Interviewer: This site mixes charged and nonpolar side chains, so a binder has to cover greasy surface without stranding polar groups away from water. The protein is an HTH crp-type domain-containing protein from Nitrospira, possibly a single domain of it, and the binder is a 69-residue minibinder.

Target: MKFYIVDKGFVRLTSIQLDGKRVTRMILGKGGMFGQLPFVPSLFRTDEDALANGPTCVLEFDFVSMEEALRDNTAAQRLLVELLGAQLQMLSRRLQWQQTNPLDKRIALVLYDLLCFGGRPCPHGPGYAVDIRVTHEELAEIIGAARPTVSAILSIFHQEQLISSTRAFICVRNLERLKHRLAY

Starting binder: MARPKARRLISSRNVEAVADFYPGDDGRSWRGEIRVWLKGRKEPVRTADVASIDEAIDIALDAADEYDR

Predicted complex (target, then binder):
Amino acid sequence: MKFYIVDKGFVRLTSIQLDGKRVTRMILGKGGMFGQLPFVPSLFRTDEDALANGPTCVLEFDFVSMEEALRDNTAAQRLLVELLGAQLQMLSRRLQWQQTNPLDKRIALVLYDLLCFGGRPCPHGPGYAVDIRVTHEELAEIIGAARPTVSAILSIFHQEQLISSTRAFICVRNLERLKHRLAY
Amino acid sequence: MARPKARRLISSRNVEAVADFYPGDDGRSWRGEIRVWLKGRKEPVRTADVASIDEAIDIALDAADEYDR
């Protein structure tokens, strides 16, 4: 029985729907936890796949050894609670945004989340690279929309100089403008 | 010393790697091994001794950069 914590990069937690299509439930960056999570009864385990599109490193934990290591270690217990709380807040935000926002805002949110979990300085100037090699089809799986529609919106973002792209990378040129587009 | 004390799993589009770390012979240092596979292959494409987690990650990321192109 194993669980994992993301150390670098990101992991997509996905499932296959009844119609055979893959849907992404969560994107986890550094500190994100998945697998056989602590404190989750076995009856609530889900059958999901964890996928890495760009280079990703995770720590692997044996659940029994982890429970022993946590015993009498208040700092480790606090860190675990903080990581679980952060993950819960991220999931809650994702659900709300998917239910209440138009597609362009949902794409902006995914780009922002990817920066928060795995971004690095853009190699071509100021700004931050979303350091993933994700196809437009894979982004459409994350968003829950058709690939041509996602591609069209990304093209609009490019025309607005909100992003720039090569075949390998998407850079967010202005993080503050991206955040304003999220319309909090 | 038969079981690793620490393990990292590294994955990318085409590459998987495992870094295992053990206490050194003196009990004060770490020794590690990185093994790298192409997904779908049974034999590793790289195996190396490593002294740190950062070194193992760098080897695996270099392999990912090469094979994910």
């Amino acid at each position: 029985m194993k669980f994992y914590i993301v150390d670098k990069g990101f992991v997509r937690l996905t499932s296959i729907q009844l119609d055979g299509k893959r849907v992404t439930r969560m994107i986890l960056g550094k500190g994100g936890m998945f697998g056989q999570l602590p404190f989750v009864p076995s009856l609530f385990r889900t059958d999901e796949d964890a996928l890495a599109n760009g280079p990703t490193c995770v720590l692997e934990f044996d659940f029994v050894s982890m429970e022993e290591a946590l015993r009498d270690n208040t700092a480790a217990q606090r860190l675990l609670v903080e990581l679980l709380g952060a993950q819960l807040q991220m999931l809650s935000r994702r659900l709300q945004w998917q239910q209440t926002n138009p597609l362009d805002k949902r794409i902006a949110l995914v780009l922002y989340d990817l920066l928060c979990f795995g971004g690095r300085p853009c190699p071509h100037g100021p700004g931050y690279a979303v350091d993933i090699r994700v196809t437009h089809e894979e982004l459409a799986e994350i968003i829950g929309a058709a690939r041509p529609t996602v591609s069209a919106i990304l093209s609009i973002f490019h025309q607005e100089q909100l992003i720039s792209s090569t075949r390998a990378f998407i850079c967010v040129r202005n993080l503050e403008r991206l955040k304003h587009r999220l319309a909090y | 010393m038969a079981r690793p004390k620490a393990r990292r799993l590294i994955s990318s589009r085409n590459v998987e790697a495992v870094a295992d770390f053990y206490p050194g012979d003196d009990g004060r240092s770490w020794r590690g091994e990185i093994r790298v596979w192409l997904k779908g292959r049974k034999e590793p494409v790289r195996t190396a001794d490593v002294a740190s987690i950062d070194e193992a990650i760098d080897i695996a990321l270099d392999a990912a950069d090469e094979y994910d192109r």

How are the variants judged?

Designer: Every structure is computed, and every change in binding is a model's estimate of the interface, so nothing here is measured. Each variant is compared with the reference, the best design so far. Initially that is the starting binder, which the model cannot place reliably on the target.

Interviewer: What does p.Leu9Asn/p.Asp65Asn do?

Designer: It is predicted to be deleterious. The binder trades a hydrophobic side chain for an amide in its first strand, and loses a negative charge from its helix. With neither design reliably placed, contacts cannot explain the result. The reference stays.

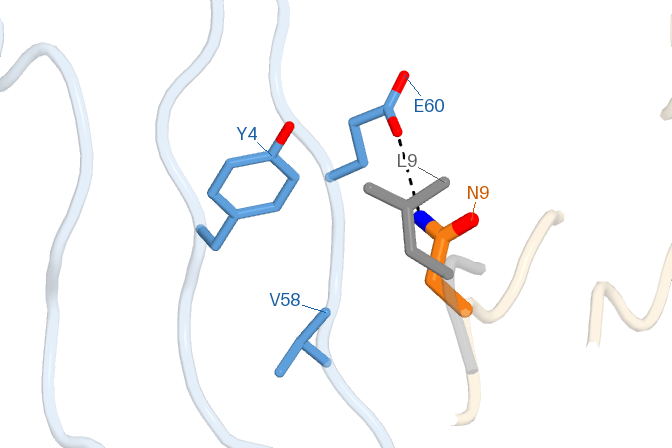
The binder's p.Leu9Asn replacement near target Tyr4, Val58 and Glu60, with the old side chain gray, the new one orange and target residues blue. These views use one predicted model apiece and draw its polar contacts as dashes; the text goes by what most predictions agree on, which may be fewer bonds.

Interviewer: And p.Arg8Asp/p.Ala64Val?

Designer: The prediction is deleterious here too. One replacement reverses a charge in the first strand, and the other puts a beta-branched residue in the helix, where such residues are generally less comfortable. Docking remains uncertain, so I can't assign blame. Neither is kept.

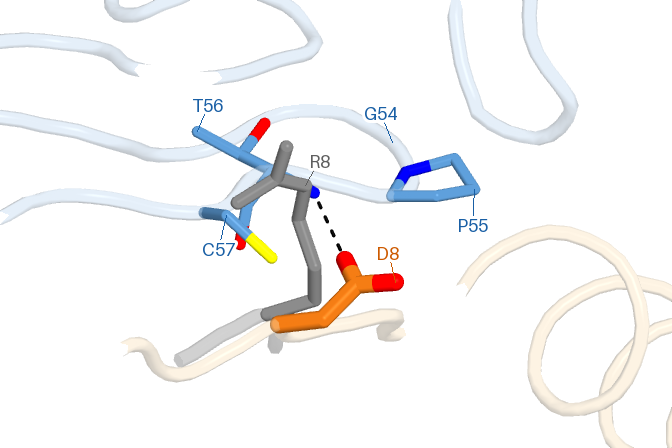
The p.Arg8Asp replacement near target Gly54, Pro55, Thr56 and Cys57, with the old binder laid onto the new pose.

Interviewer: How about p.Glu16Asp/p.Glu33Ser?

Designer: That pair is predicted to be neutral. It shortens an acid in the binder's second strand and removes one from the third. Neither new residue touches the target consistently, and the starting binder remains the reference.

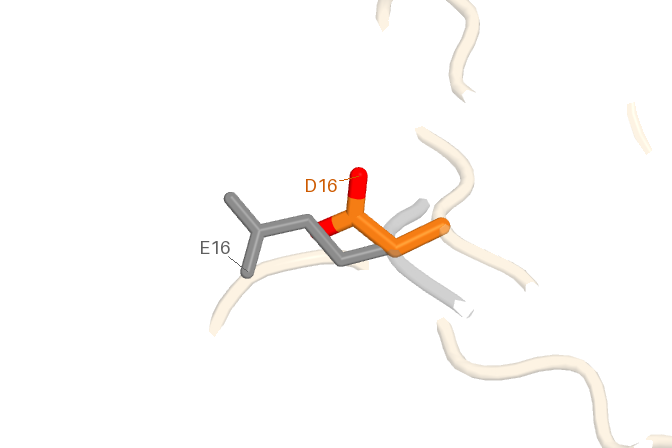
The p.Glu16Asp replacement, with no target residue close enough to be drawn.

Interviewer: What happens with p.Arg8Tyr/p.Lys42Arg?

Designer: It is predicted to be strongly beneficial. The binder now has a defined position, with Tyr8 lying against target Asp7, Cys57 and Leu59. An aromatic ring can cover the nonpolar Cys57 and Leu59 side chains more readily than a charged arginine. Binder Arg42, in a loop, makes no lasting contact, so I suspect the tyrosine, though it isn't tested alone. Both enter the new reference.

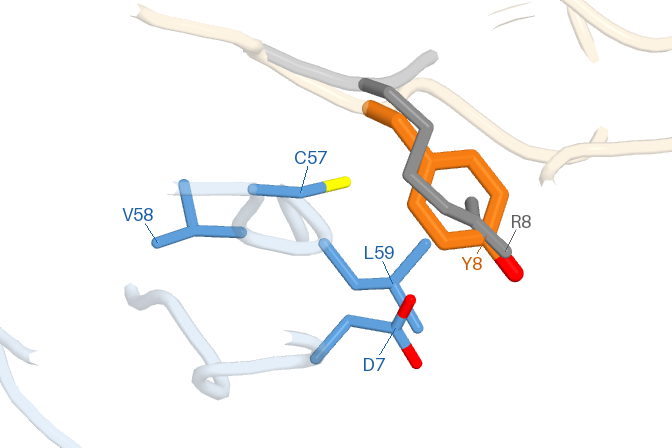
The p.Arg8Tyr replacement with target Asp7, Cys57, Val58 and Leu59.

Interviewer: Where does p.Arg3Ser/p.Ile10Ala lead?

Designer: To a strongly deleterious prediction. In the reference, binder Arg3 only grazes target Asp62 and Ser65 from a loop, while Ile10 in the first strand rests on target Cys57. With both shortened, the model no longer settles on a placement. Losing the nonpolar cover over Cys57 is a plausible cause, but the arginine may matter too. Both original residues stay.

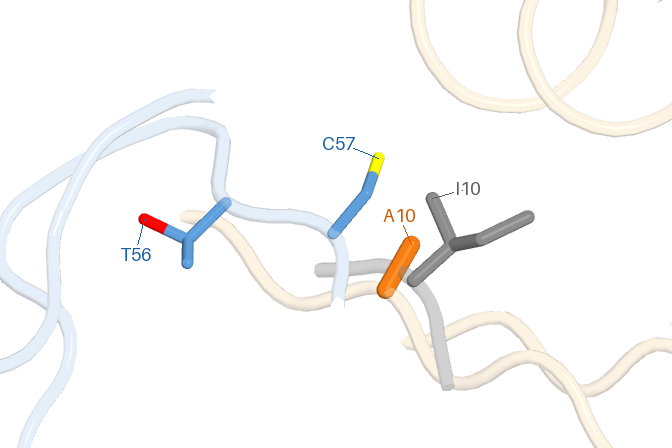
The p.Ile10Ala replacement with target Thr56 and Cys57.

Interviewer: What about p.Ala17Gly/p.Leu61Phe?

Designer: This variant is predicted to be beneficial. From the binder's helix, Leu61 touches target Pro55, whereas Phe61 spreads across Lys8, Pro55, Thr56 and Cys57. Binder Ala64 also comes to rest on Pro55. A broad ring suits a proline and the hydrocarbon stem of a lysine, which probably explains the gain. Position 17, in the second strand, has no regular contact either way. The reference takes both replacements.

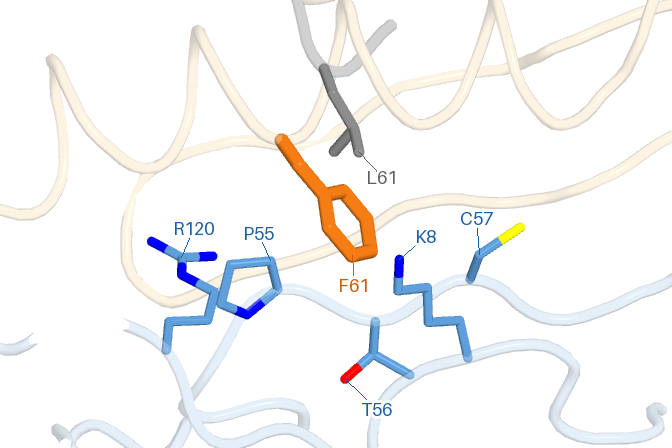
The p.Leu61Phe replacement with target Lys8, Pro55, Thr56, Cys57 and Arg120.

Interviewer: How does p.Ile57Glu/p.Asp68Trp fare?

Designer: It is predicted to be highly deleterious. Binder Ile57, in the helix, lies on target Cys57. Glu57 still reaches that cysteine and forms a salt bridge with target Lys8, but it also brings its charge close to target Asp7. Binder Trp68 gives up the contact that Asp68 makes with target Arg133. Meanwhile, binder Phe61 loses Lys8 and Thr56, and Ala64 loses Pro55. The new salt bridge apparently cannot make up for the repulsion and lost packing, so the variant is dropped.

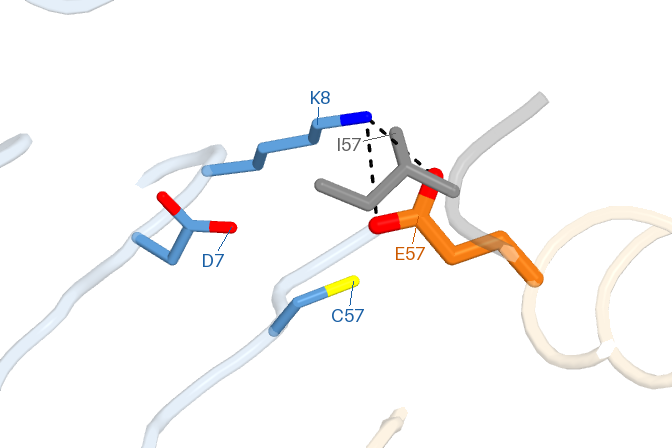
The p.Ile57Glu replacement with target Asp7, Lys8 and Cys57.

Interviewer: And p.Arg7Glu/p.Phe61Ile/p.Asp65Gln?

Designer: A strongly deleterious effect is predicted, and the docking becomes unreliable. Binder Arg7 lies against target Glu60 and hydrogen-bonds with it backbone to backbone, so a glutamate there could set acid against acid. Ile61 lacks the ring that covers the Pro55 patch. Gln65 lacks the charge with which binder Asp65 forms salt bridges to target Arg120 and Arg133. Any of these could be responsible, and none is kept.

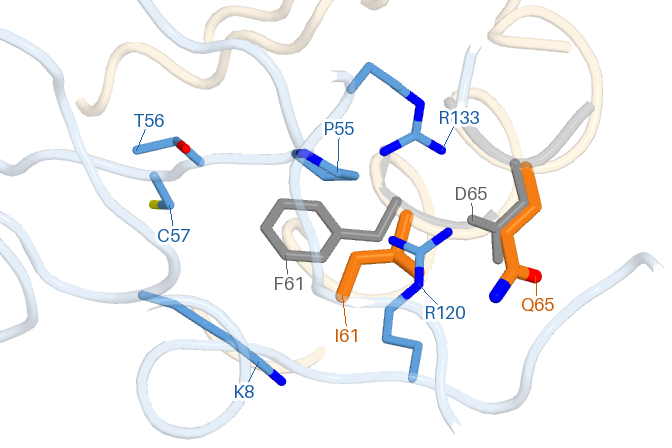
The p.Phe61Ile and p.Asp65Gln replacements near target Lys8, Pro55, Cys57, Arg120 and Arg133, with the variant laid onto the earlier design's pose.

Interviewer: What comes of p.Tyr8Leu/p.Asp68Glu?

Designer: This is predicted to be severely deleterious. In the reference, binder Tyr8 covers target Cys57 and Leu59, and Asp68 touches target Arg133. The variant has no dependable placement. Leucine keeps the hydrophobicity but loses the flat ring and its hydroxyl, which looks more disruptive than lengthening an acid, although the effects aren't separated. The reference stands.

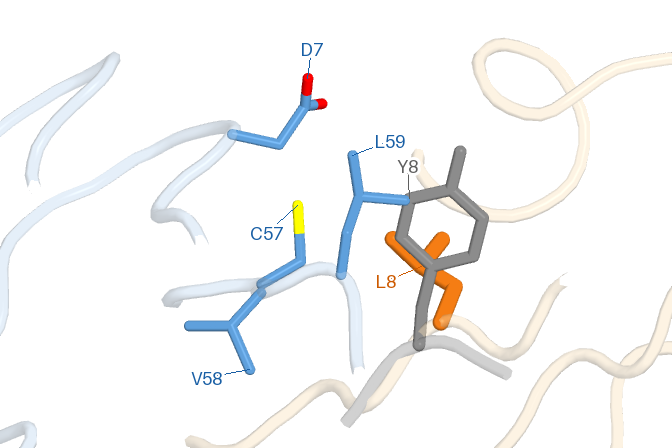
The p.Tyr8Leu replacement with target Asp7, Cys57, Val58 and Leu59.

Interviewer: What is the result for p.Phe61Glu/p.Asp65Glu/p.Asp68Val?

Designer: Deleterious, by prediction. The binder shifts on the target. Of the phenylalanine's partners, Glu61 retains only Pro55, and binder Ala64 comes off that proline. Glu65 loses the salt bridges to target Arg120 and Arg133, and Val68 loses its hold on Arg133. Keeping the charge at position 65 thus doesn't guarantee the pairing, though the shift may be what breaks it. The variant is set aside.

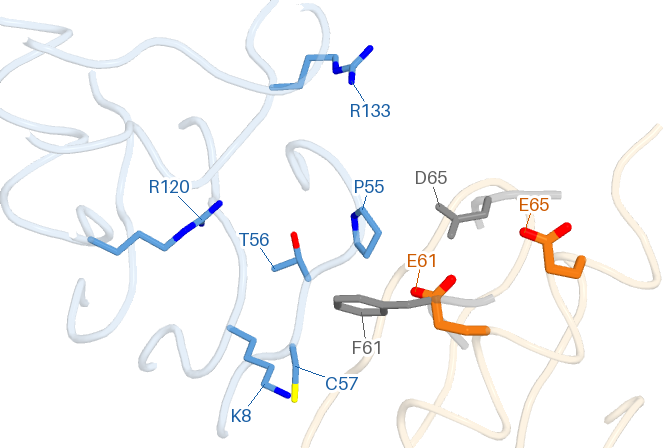
The p.Phe61Glu and p.Asp65Glu replacements near target Lys8, Pro55, Cys57, Arg120 and Arg133.

Interviewer: How about p.Ile10Phe/p.Trp30Val/p.Ile53Leu?

Designer: Together they are predicted to be beneficial. Binder Phe10 sits on target Cys57, as the isoleucine does. In the helix, Ile53 also rests on Cys57, while Leu53 merely brushes it and target Asp7. Position 30, in the third strand, makes no consistent contact before or after. The larger ring may cover the cysteine better, but the contacts don't clearly explain the gain. All three go into the reference.

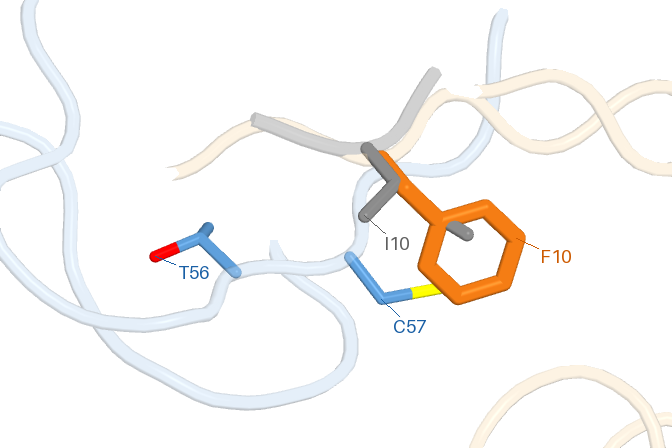
The p.Ile10Phe replacement with target Thr56 and Cys57.

Interviewer: And p.Ser11Val/p.Ala19Val?

Designer: The pair is predicted to be deleterious. Binder Val11 keeps the serine's backbone hydrogen bond with target Thr56 and adds contact with target Ala52, while Tyr8 picks up target Asp7. However, binder Phe10 moves from Cys57 to Pro55, and Phe61 loses Thr56 and Cys57. Position 19, in the second strand, stays out of the interface. Uncovering Cys57 may cost more than the new contacts return, and the reference is unchanged.

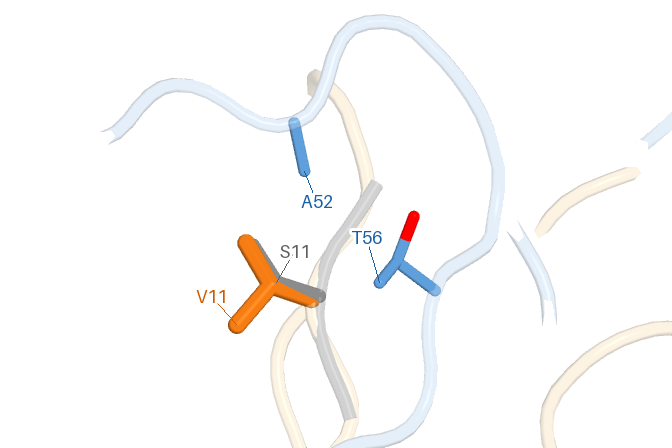
The p.Ser11Val replacement with target Ala52 and Thr56.

Interviewer: What about p.Ser11Val/p.Gly24Gln/p.Ala63His?

Designer: Again the prediction is deleterious. Val11 makes the same contacts, while binder position 24, in a loop, and position 63, in the helix, have no steady partners. Binder Ile57 and Phe61 both come off target Cys57, and Asp65 loses its salt bridge to target Arg120. Since both Val11 variants loosen the packing on Cys57, I infer that the branched side chain nudges the binder out of its seat. Ser11 stays.

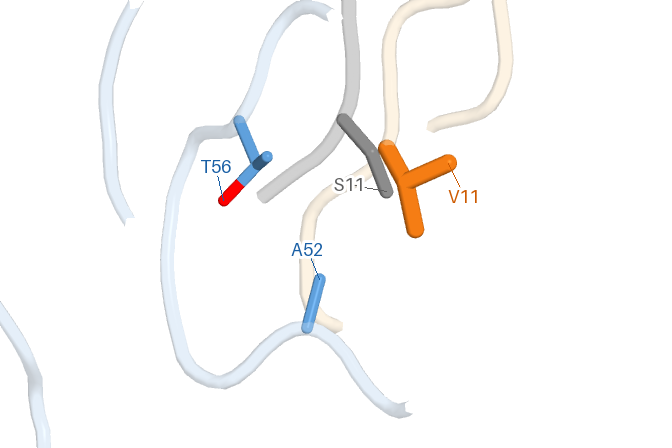
The p.Ser11Val replacement in this variant, with target Ala52 and Thr56.

Interviewer: How does p.Asp54Glu/p.Tyr67Lys turn out?

Designer: It is predicted to be strongly deleterious. Neither of these helix positions touches the target consistently, before or after. Yet binder Arg13 loses its hydrogen bond to the backbone of target Arg133 and its salt bridge with target Glu138, and binder Ile57 leaves Cys57. The effect looks indirect, perhaps through how the helix sits against the binder's own sheet. Neither replacement is retained.

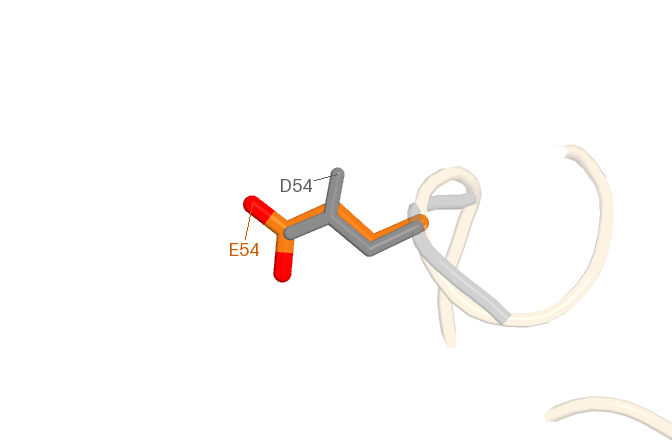
The p.Asp54Glu replacement, with no target residue near enough to be drawn.

Interviewer: What does p.Arg7Leu/p.Phe61Tyr/p.Arg69Pro give?

Designer: A sharply deleterious prediction, with no trustworthy placement. Binder Leu7 removes a positive charge beside target Glu60. Tyr61 adds a hydroxyl to the ring lying on target Lys8, Pro55, Thr56 and Cys57, where it might be crowded or lack a partner. Pro69 replaces a terminal arginine that only skims target Ala168. I can't separate these effects, and the reference holds.

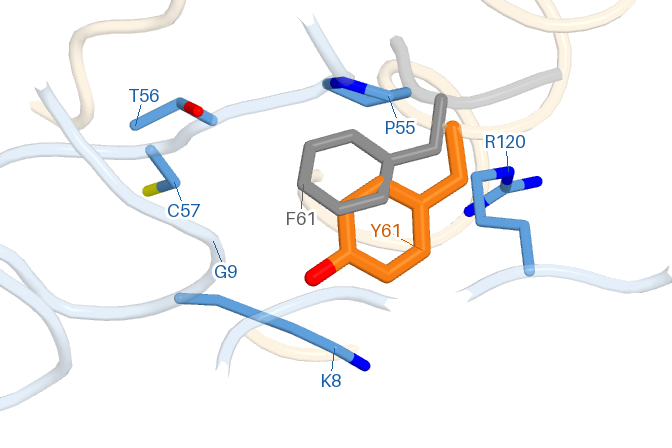
The p.Phe61Tyr replacement near target Lys8, Pro55, Thr56, Cys57 and Arg120, with the variant laid onto the earlier design's pose.

Interviewer: And p.Tyr8Phe/p.Ser12Val?

Designer: That is predicted to be strongly deleterious, and the binder's position becomes uncertain. Phe8 keeps the ring that covers target Cys57 and Leu59 but has no hydroxyl. Binder Ser12 sits in a loop, lightly touching target Ala52, Asn53, Gly54 and Pro55, where valine may be too bulky. Either the missing hydroxyl or the crowding could explain it, so neither replacement is kept.

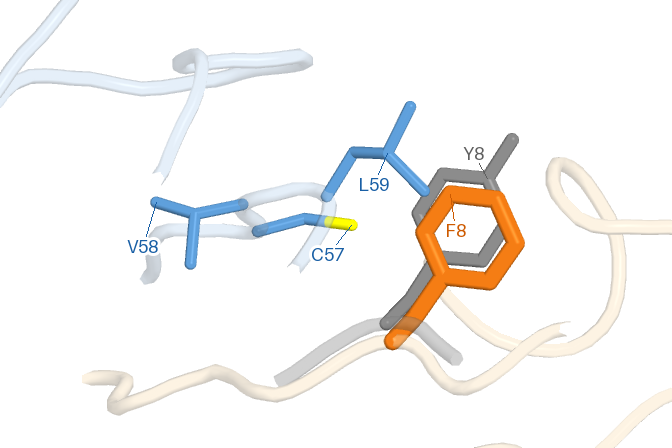
The p.Tyr8Phe replacement near target Cys57, Val58 and Leu59, with the variant laid onto the earlier design's pose.

Interviewer: Which design is best overall?

Designer: The one carrying p.Arg8Tyr/p.Ile10Phe/p.Ala17Gly/p.Trp30Val/p.Lys42Arg/p.Ile53Leu/p.Leu61Phe. Its predicted binding is far better than the starting binder's, and its interface is modelled with confidence.

Final binder: MARPKARYLFSSRNVEGVADFYPGDDGRSVRGEIRVWLKGRREPVRTADVASLDEAIDIAFDAADEYDR

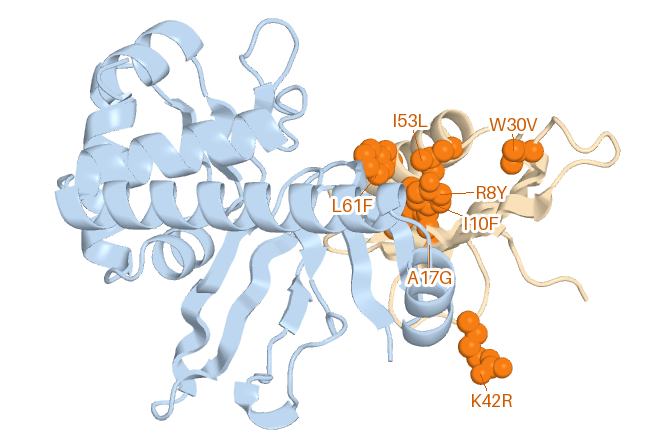
The whole final complex, with the target pale blue, the binder pale orange and side chains that differ from the start shown as orange spheres.

Interviewer: So what does this target want from a binder?

Designer: The predictions favor a strand paired with the target's own, with binder Arg7, Leu9 and Ser11 making backbone hydrogen bonds to target Glu60, Val58 and Thr56. Leu9 also lies against target Tyr4, Val58 and Glu60. Around target Cys57 they favor aromatic and nonpolar cover from binder Tyr8, Phe10, Ile57 and Phe61, with Phe61 and Ala64 on target Pro55. At the rim they favor complementary charges: binder Arg3 with target Asp62, Arg13 with Glu138, and Asp65 with Arg120.

Most replacements come in groups, so the cautions are inferences. The predictions argue against acids at binder positions 57 and 61, shrinking position 10, valine in place of Ser11 or Ser12, and giving up Arg7 or Asp65. They also discourage assuming that similar residues are interchangeable at Tyr8 and Phe61, or that helix residues outside the interface are free to change.